# Design review: a minibinder against bacterial bis(5'-nucleosyl)-tetraphosphatase

The target was a bacterial asymmetrical bis(5'-nucleosyl)-tetraphosphatase, an enzyme that cleaves dinucleoside tetraphosphates. Its site comprised an exposed β-strand, the surrounding loops and an adjacent helix.

Target sequence: MKKQTSAGIVVYYQADKDSEPEFLLLHYLSGHWDLPKGKLEEGEDTLTAAVRELQEETGLTDARLHDGFSFELSYTFKGKDGQPIEKTVTFFLGSVARKEVTLSHEHIGYAWIPYQLAHRQLTFANAKELLQKAAIFLREKGLLVS

The 76-residue starting binder: QLSLYYGFNPNKQPSKEGARAFMQMMMMDILQDLAEKKKAGESTDEVLKEISIVLALMPDEDKEVYGQMLELVKKQ

Co-folded model of the target and the binder:
Amino acid sequence: MKKQTSAGIVVYYQADKDSEPEFLLLHYLSGHWDLPKGKLEEGEDTLTAAVRELQEETGLTDARLHDGFSFELSYTFKGKDGQPIEKTVTFFLGSVARKEVTLSHEHIGYAWIPYQLAHRQLTFANAKELLQKAAIFLREKGLLVS
Amino acid sequence: QLSLYYGFNPNKQPSKEGARAFMQMMMMDILQDLAEKKKAGESTDEVLKEISIVLALMPDEDKEVYGQMLELVKKQ
Repeated sequence: MKKQTSAGIVVYYQADKDSEPEFLLLHYLSGHWDLPKGKLEEGEDTLTAAVRELQEETGLTDARLHDGFSFELSYTFKGKDGQPIEKTVTFFLGSVARKEVTLSHEHIGYAWIPYQLAHRQLTFANAKELLQKAAIFLREKGLLVS
Repeated sequence: QLSLYYGFNPNKQPSKEGARAFMQMMMMDILQDLAEKKKAGESTDEVLKEISIVLALMPDEDKEVYGQMLELVKKQ
């Protein structure tokens, strides 16, 4: 079975610690909404890949990551030759200081939205679960009240 | 006050018109879900919370229109 490793970041913007965090969701050409992520390059660790992919997909370069958050997704999909591929995606959680986004060609749009609406908007159940885990983490830090 | 940005590729800047359209589409989706949950006798608490969040983000004229739609759905 072929394996594919990717990394990404649950990205939020928060004007100050008492403001509601707004999460970055990307609208992909396929029509689905998901978090920023991409494949590891050869020899690349997941943290480096997550930061690089955020920059490539959105232009954001200043994400401040939380040391204590890491979440892994796993699933299988069908490759171009019909062979199953096992995909693992490691997600970190981080804040950015600005909301200006320059999308890659893979995306048709983006949105900065509060937790409840971001959870609704995400297309896939595993991404919804990831966002819920991120929200729990932020609540424990006093950074999300809702 | 929360802000909602919706931007497009390539090279389009975020716009108030795009954000408004996105909120309107999201509101229509949530209102449909409310109607379905009411018909099914399911809890509406989470959907009503989502509606309140979207209404708070909308321009005043949209708040009025979609607030009236919400009341009609509640009466069905």

Nothing here was measured: the structures were predicted, and every binding outcome was inferred from them.

In the starting model, the binder's strand paired with the target strand running from Ile108 to Trp112, while its first two helices met target Leu117 and Arg120. Each mutant was made from the current lead, the best design at that point.

## Pro14→Thr and Glu50→Asn

With Pro14→Thr and Glu50→Asn, computed binding went down. Glu50, in the binder's second helix, had formed a salt bridge with target Arg120, whereas the neutral asparagine lay against target Leu117. Binder loop residue Pro14 had only grazed the target, so the lost charge pair was the likelier cause, although the substitutions were not separated.

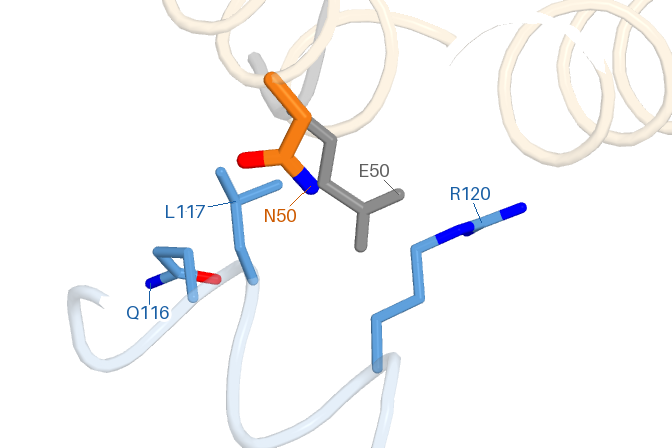
Glu50→Asn, with the old side chain in gray, the new one in orange, and target Gln116, Leu117 and Arg120 in blue. Each close-up shows one of several predicted models, with close polar atoms joined by dashes; a bond that most other predictions lack is treated as absent in the text.

## Ser3→Pro and Phe22→Ala

The mutant carrying Ser3→Pro and Phe22→Ala was predicted to bind worse. Proline removed a hydrogen bond from the binder's N-terminal loop to target Lys99. In the first helix, alanine kept none of the phenyl ring's contacts with target Trp33, Ala111 and Gln121. The binder shifted on the site, and either loss could have contributed.

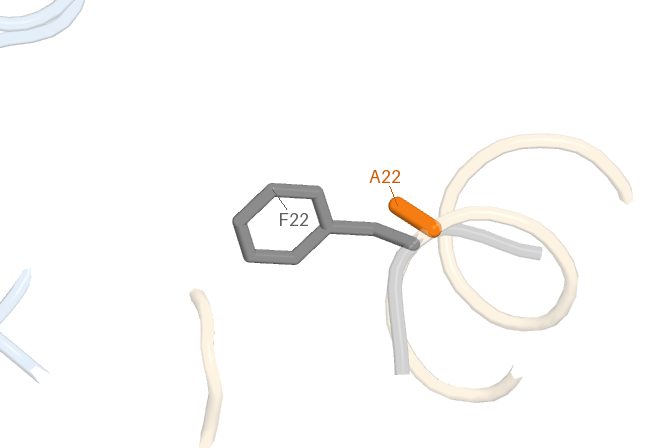
Phe22→Ala, with the old binder overlaid on the new pose and no target residue near enough to draw.

## Gly7→Gln and Glu50→Ala

Together, Gly7→Gln and Glu50→Ala had a strongly negative predicted effect. Gly7, in the binder's strand, had shared a backbone hydrogen bond with target Tyr110. Glutamine may have crowded that pairing while alanine removed the charge facing target Arg120, but the resulting model was too uncertain to show this.

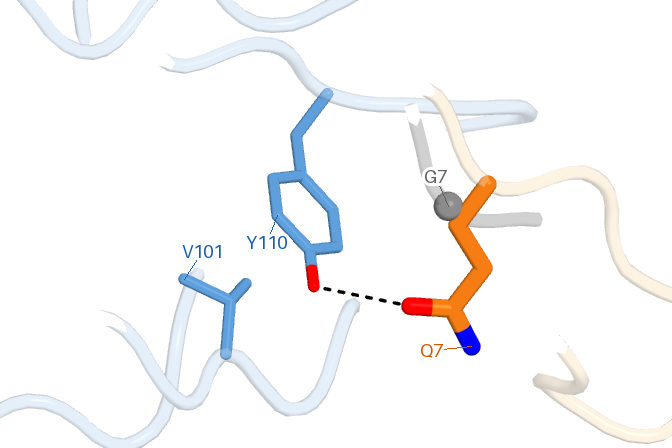
Gly7→Gln beside target Val101 and Tyr110.

## Phe8→Tyr and Val54→Asn

Computed binding fell sharply with Phe8→Tyr and Val54→Asn, and the binder could not be placed reliably. Its strand residue Phe8 had only brushed target Leu103, Ile108 and Gly109, while Val54 in its second helix had rested on target Leu117. A polar amide against that leucine was a plausible cost, though the added tyrosine hydroxyl could also have mattered.

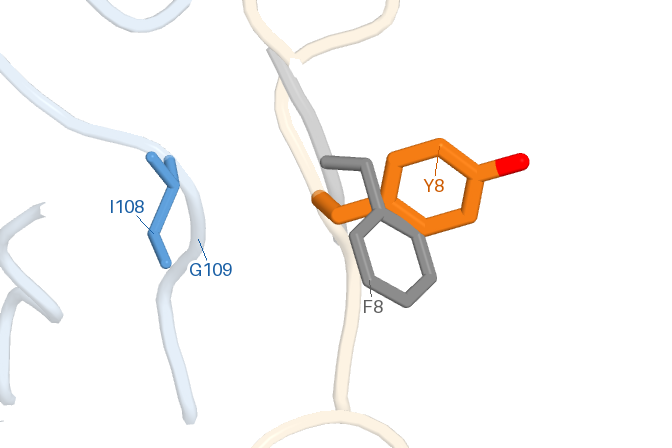
Phe8→Tyr near target Ile108 and Gly109.

## Leu2→Ile and Glu50→Leu

The predicted effect of Leu2→Ile with Glu50→Leu was negative. Binder Leu2 had nestled against target Glu20, Glu22 and Pro114, and the β-branched isoleucine only skimmed the latter two. Binder Leu50 met target Gln116 but could not replace the salt bridge. Hydrogen bonds to the backbone of target His107, Ile108 and Trp112 also disappeared, suggesting a loosened strand pairing.

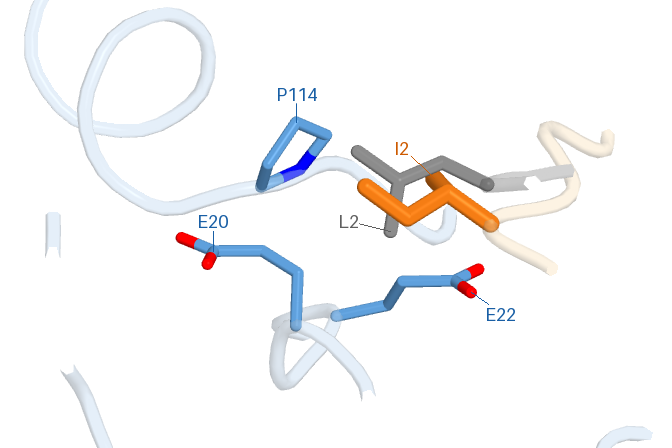
Leu2→Ile with target Glu20, Glu22 and Pro114.

## Leu4→Met

Leu4→Met left computed binding about the same, so the starting design remained the current lead. The flexible methionine kept this loop position's contact with target Ile113 and also reached Pro114, while binder Tyr6 lost its hydrogen bond to target His27. Gain and loss may have cancelled.

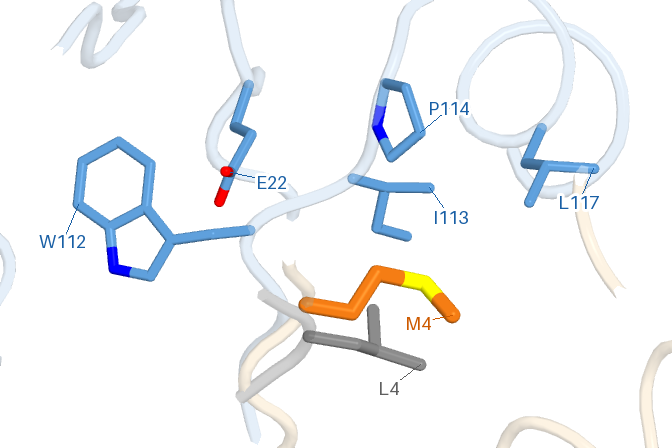
Leu4→Met among target Glu22, Trp112, Ile113, Pro114 and Leu117.

## Tyr5→Met and Lys49→Thr

Computed binding went up with Tyr5→Met and Lys49→Thr, and this mutant became the current lead. In the binder's strand, methionine preserved the backbone bond to target Trp112 but leaned on Ile113 instead of Lys99 and Trp112. In the second helix, threonine gave up the lysine's contact with target Gln116. Binder Leu57 gained contact with target Pro114 as binder Leu2 and Leu4 lost packing. This mixed exchange did not clearly explain the improvement.

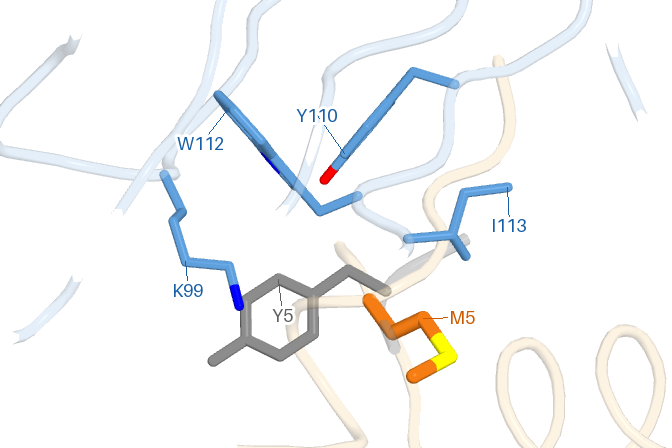
Tyr5→Met with target Lys99, Tyr110, Trp112 and Ile113.

## Ile53→Thr

The Ile53→Thr mutant was predicted to bind far worse, and no dependable arrangement of the complex emerged. From the binder's second helix, isoleucine had covered target Pro114, Gln116 and Leu117. Threonine is similarly branched but smaller and polar, which suggested that this patch needed hydrophobic bulk.

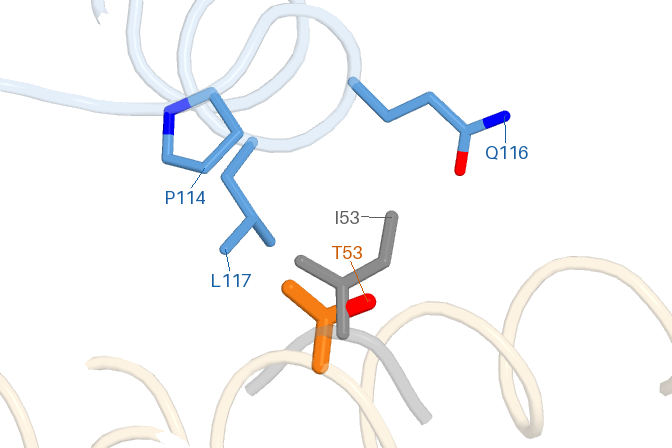
Ile53→Thr facing target Pro114, Gln116 and Leu117.

## Gly7→His

Gly7→His sent computed binding steeply down and left the binder's position uncertain. The glycine had been hydrogen-bonded to the backbone of target Tyr110, and an imidazole ring was probably too large to fit there with the strands still paired. The earlier glutamine mutant was consistent with that reading.

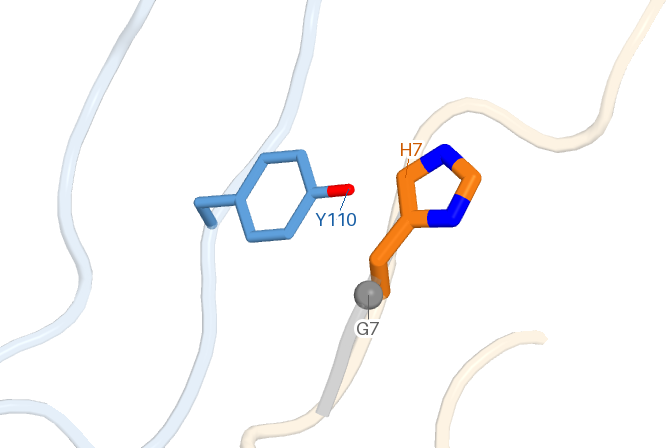
Gly7→His next to target Tyr110.

## Tyr6→Phe and Phe22→Gln

Combining Tyr6→Phe with Phe22→Gln had a large negative predicted effect, with no trustworthy model of the complex. Both original binder rings had lain against target Trp33. The first substitution removed only a hydroxyl, whereas the second replaced an aromatic ring with a polar amide, making it the stronger but unproven suspect.

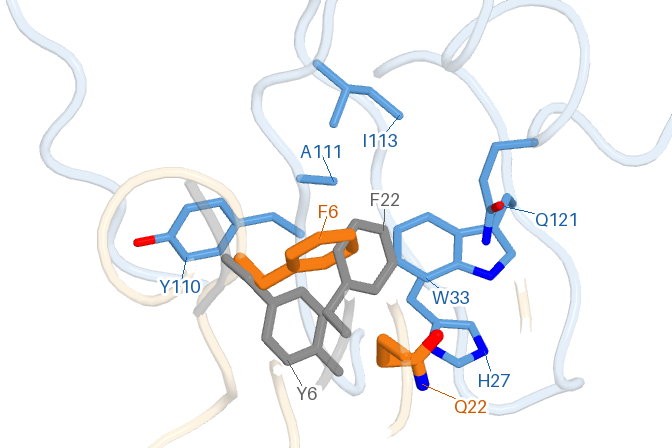
Tyr6→Phe and Phe22→Gln around target His27, Trp33, Ala111, Ile113 and Gln121.

## Met5→Thr and Asn9→Ala

The mutant with Met5→Thr and Asn9→Ala was predicted to bind better and became the current lead. Threonine, which generally suits β-strands, kept the backbone bond to target Trp112, added packing there and hydrogen-bonded to target Lys99. Just past the strand, alanine gave up the asparagine's bonds to target Ser104 and His107 but stayed paired with target Ile108. Binder Gln1 also gained backbone bonds to target Asp18 and Glu20. Neither substitution could be credited alone.

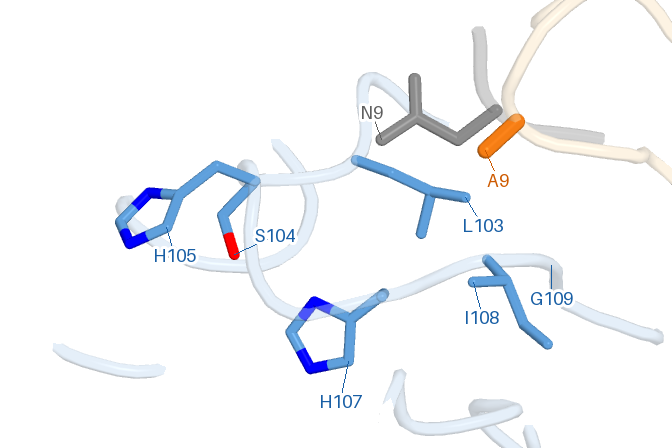
Asn9→Ala beside target Leu103, Ser104, His107 and Ile108.

## Ser3→Gly

Ser3→Gly lowered computed binding. In the current lead this serine made only glancing contact with the target, yet replacing it cost binder Gln1 its backbone bonds to target Asp18 and Glu20, and binder Leu2 its contact with that glutamate. Serine may have supported the loop's shape better than flexible glycine or the rigid proline tried earlier in a pair.

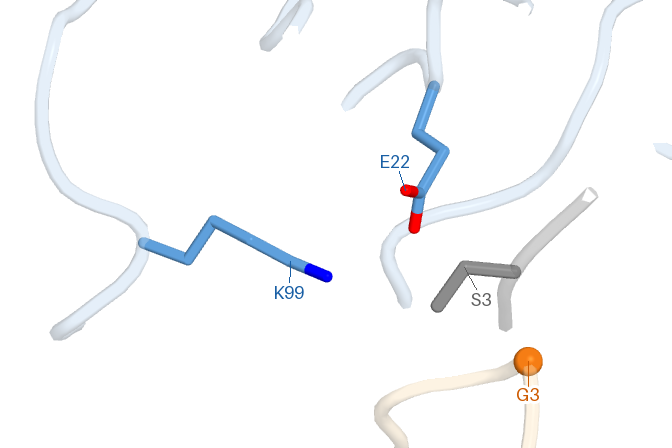
Ser3→Gly near target Glu22 and Lys99.

## Gln1→Tyr

The predicted effect of Gln1→Tyr was neutral, and it was not retained. At the binder's N-terminus, tyrosine lost the glutamine's contact with target Ser19 but kept the bonds to target Asp18 and Glu20. Those ran between backbones, which probably explained why the side chain mattered little.

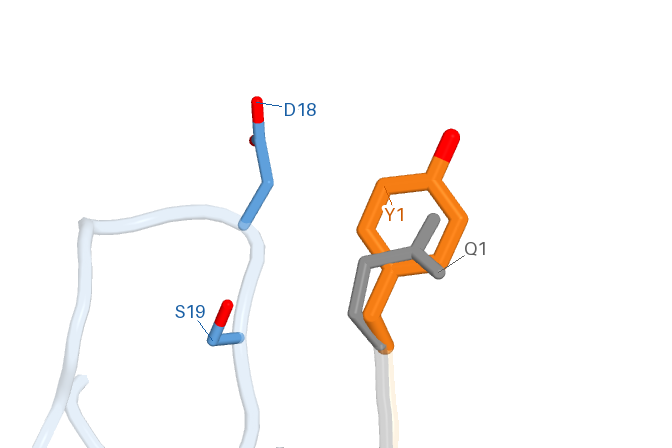
Gln1→Tyr with target Asp18 and Ser19.

## Glu50→Tyr

Computed binding dropped with Glu50→Tyr. The ring spread across target Gln116, Leu117 and Arg120, but the salt bridge was gone, and binder Phe22 lost contact with target Gln121. Broader packing apparently did not make up for the charge. This single substitution supported what the paired asparagine, alanine and leucine mutants had suggested.

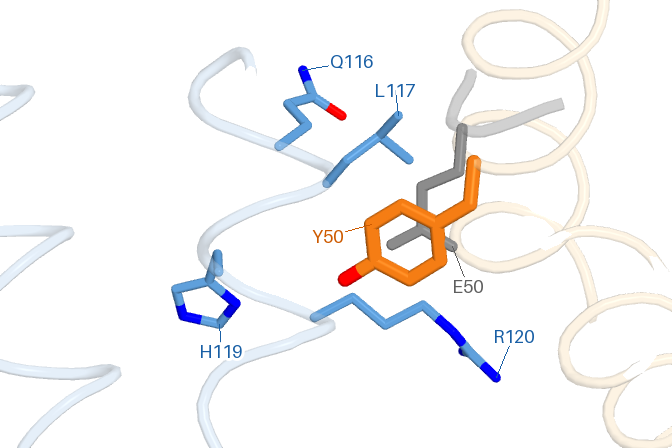
Glu50→Tyr against target Gln116, Leu117, His119 and Arg120.

## Phe22→Thr

With Phe22→Thr, the binder was predicted to bind much worse. Phenylalanine had bridged target Trp33, Ala111, Ile113 and Gln121, and the short threonine made no lasting contact. Binder Tyr6 picked up target Ala111 and Gln121, but binder Thr5 lost its bond to target Lys99, among other changes. As with the alanine and glutamine mutants, the missing ring probably left a largely hydrophobic space poorly filled.

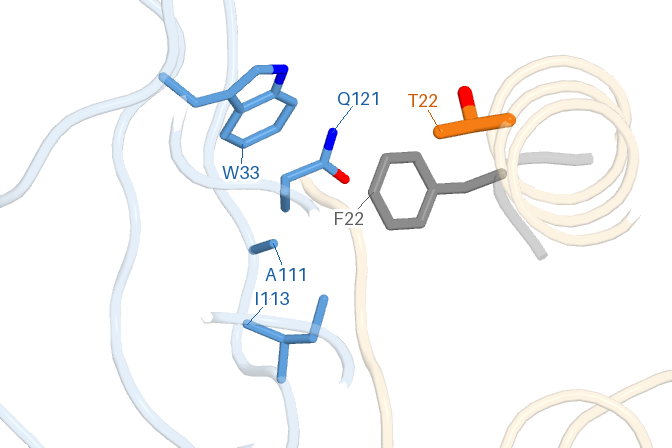
Phe22→Thr among target Trp33, Ala111, Ile113 and Gln121.

## Gly7→Ala

Gly7→Ala had a positive predicted effect and was carried into the current lead. Alanine kept the backbone bond to target Tyr110 and set its methyl group against that residue. Binder Phe8 also settled onto target Ile108, and binder Lys12 reached target Leu103 and Ser104. The position seemed to have room for a methyl, though not for histidine or, probably, glutamine.

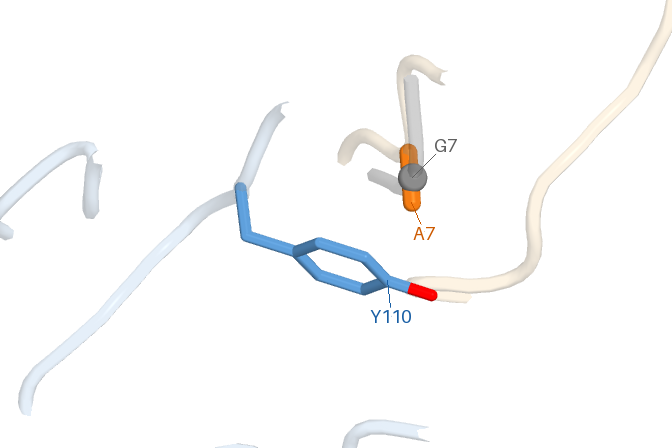
Gly7→Ala next to target Tyr110.

## Leu4→Met and Leu70→Ala

Computed binding was essentially unchanged by Leu4→Met with Leu70→Ala, and neither was kept. Binder position 4 touched the target only lightly with either side chain, and position 70, in the third helix, had no persistent contact before or after. Binder Leu57 regained target Pro114 without evident benefit.

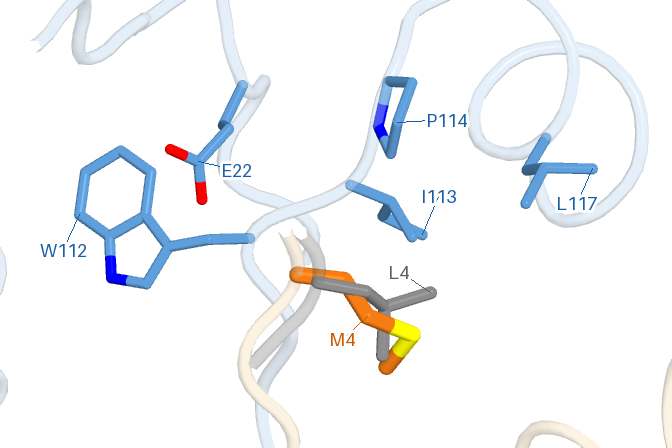
Leu4→Met near target Glu22, Trp112, Ile113, Pro114 and Leu117.

## Lys12→Gly

The Lys12→Gly mutant was predicted to bind about as well as the current lead, which stayed in place. Glycine lost this binder loop position's contact with target Leu103 and its hydrogen bonds to the backbone of target Ser104 and His107. Binder Phe8 also came off target Ile108. These contacts appeared dispensable, perhaps because ordering and desolvating a lysine cost as much as they returned.

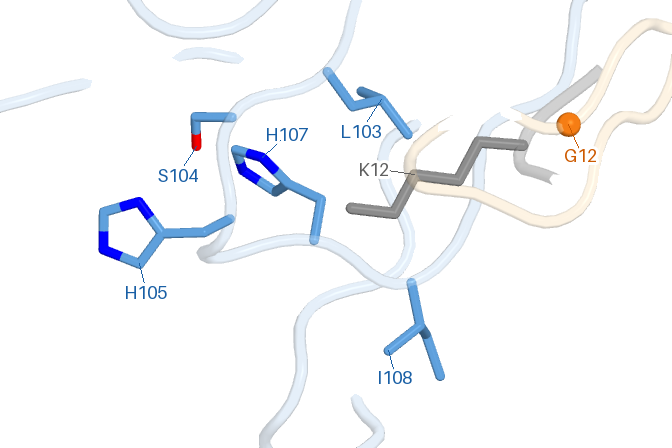
Lys12→Gly beside target Leu103, Ser104, His107 and Ile108.

## The resulting design

The best design was the Gly7→Ala mutant, which was predicted to bind far better than the start. Its net substitutions were Tyr5→Thr (by way of methionine), Gly7→Ala, Asn9→Ala and Lys49→Thr.

Final sequence: QLSLTYAFAPNKQPSKEGARAFMQMMMMDILQDLAEKKKAGESTDEVLTEISIVLALMPDEDKEVYGQMLELVKKQ

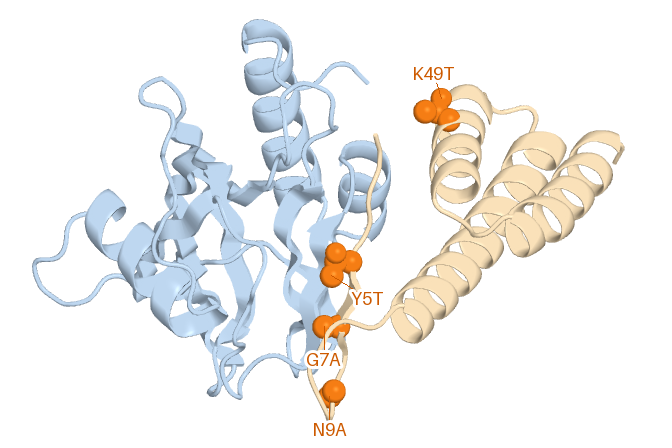
The final complex, with the target in pale blue, the binder in pale orange, and side chains that differ from the start as orange spheres.

## What the predictions favored

The predictions favored a binder strand paired through positions 5, 7 and 9 with the backbone of target Trp112, Tyr110 and Ile108. Alanine was the best residue tried at position 7. Thr5 and Ala9 did well together, though their separate contributions remained unknown.

Beside that strand, the models preferred hydrophobic cover: binder Phe22, accompanied by Tyr6, against target Trp33, and binder Ile53, with Met26 and Val54, around target Leu117. Target Arg120 was best met by an acidic side chain at binder position 50. Binder Asp29 and Asp33 also formed salt bridges to it but were never varied.

The changes to avoid, by these predictions, were bulk at binder position 7, small or polar residues at 22, polarity at 53 and possibly 54, loss of the charge at 50, and glycine at 3. Binder positions 1, 4, 12 and 70 tolerated the substitutions tried, without any gain in computed binding.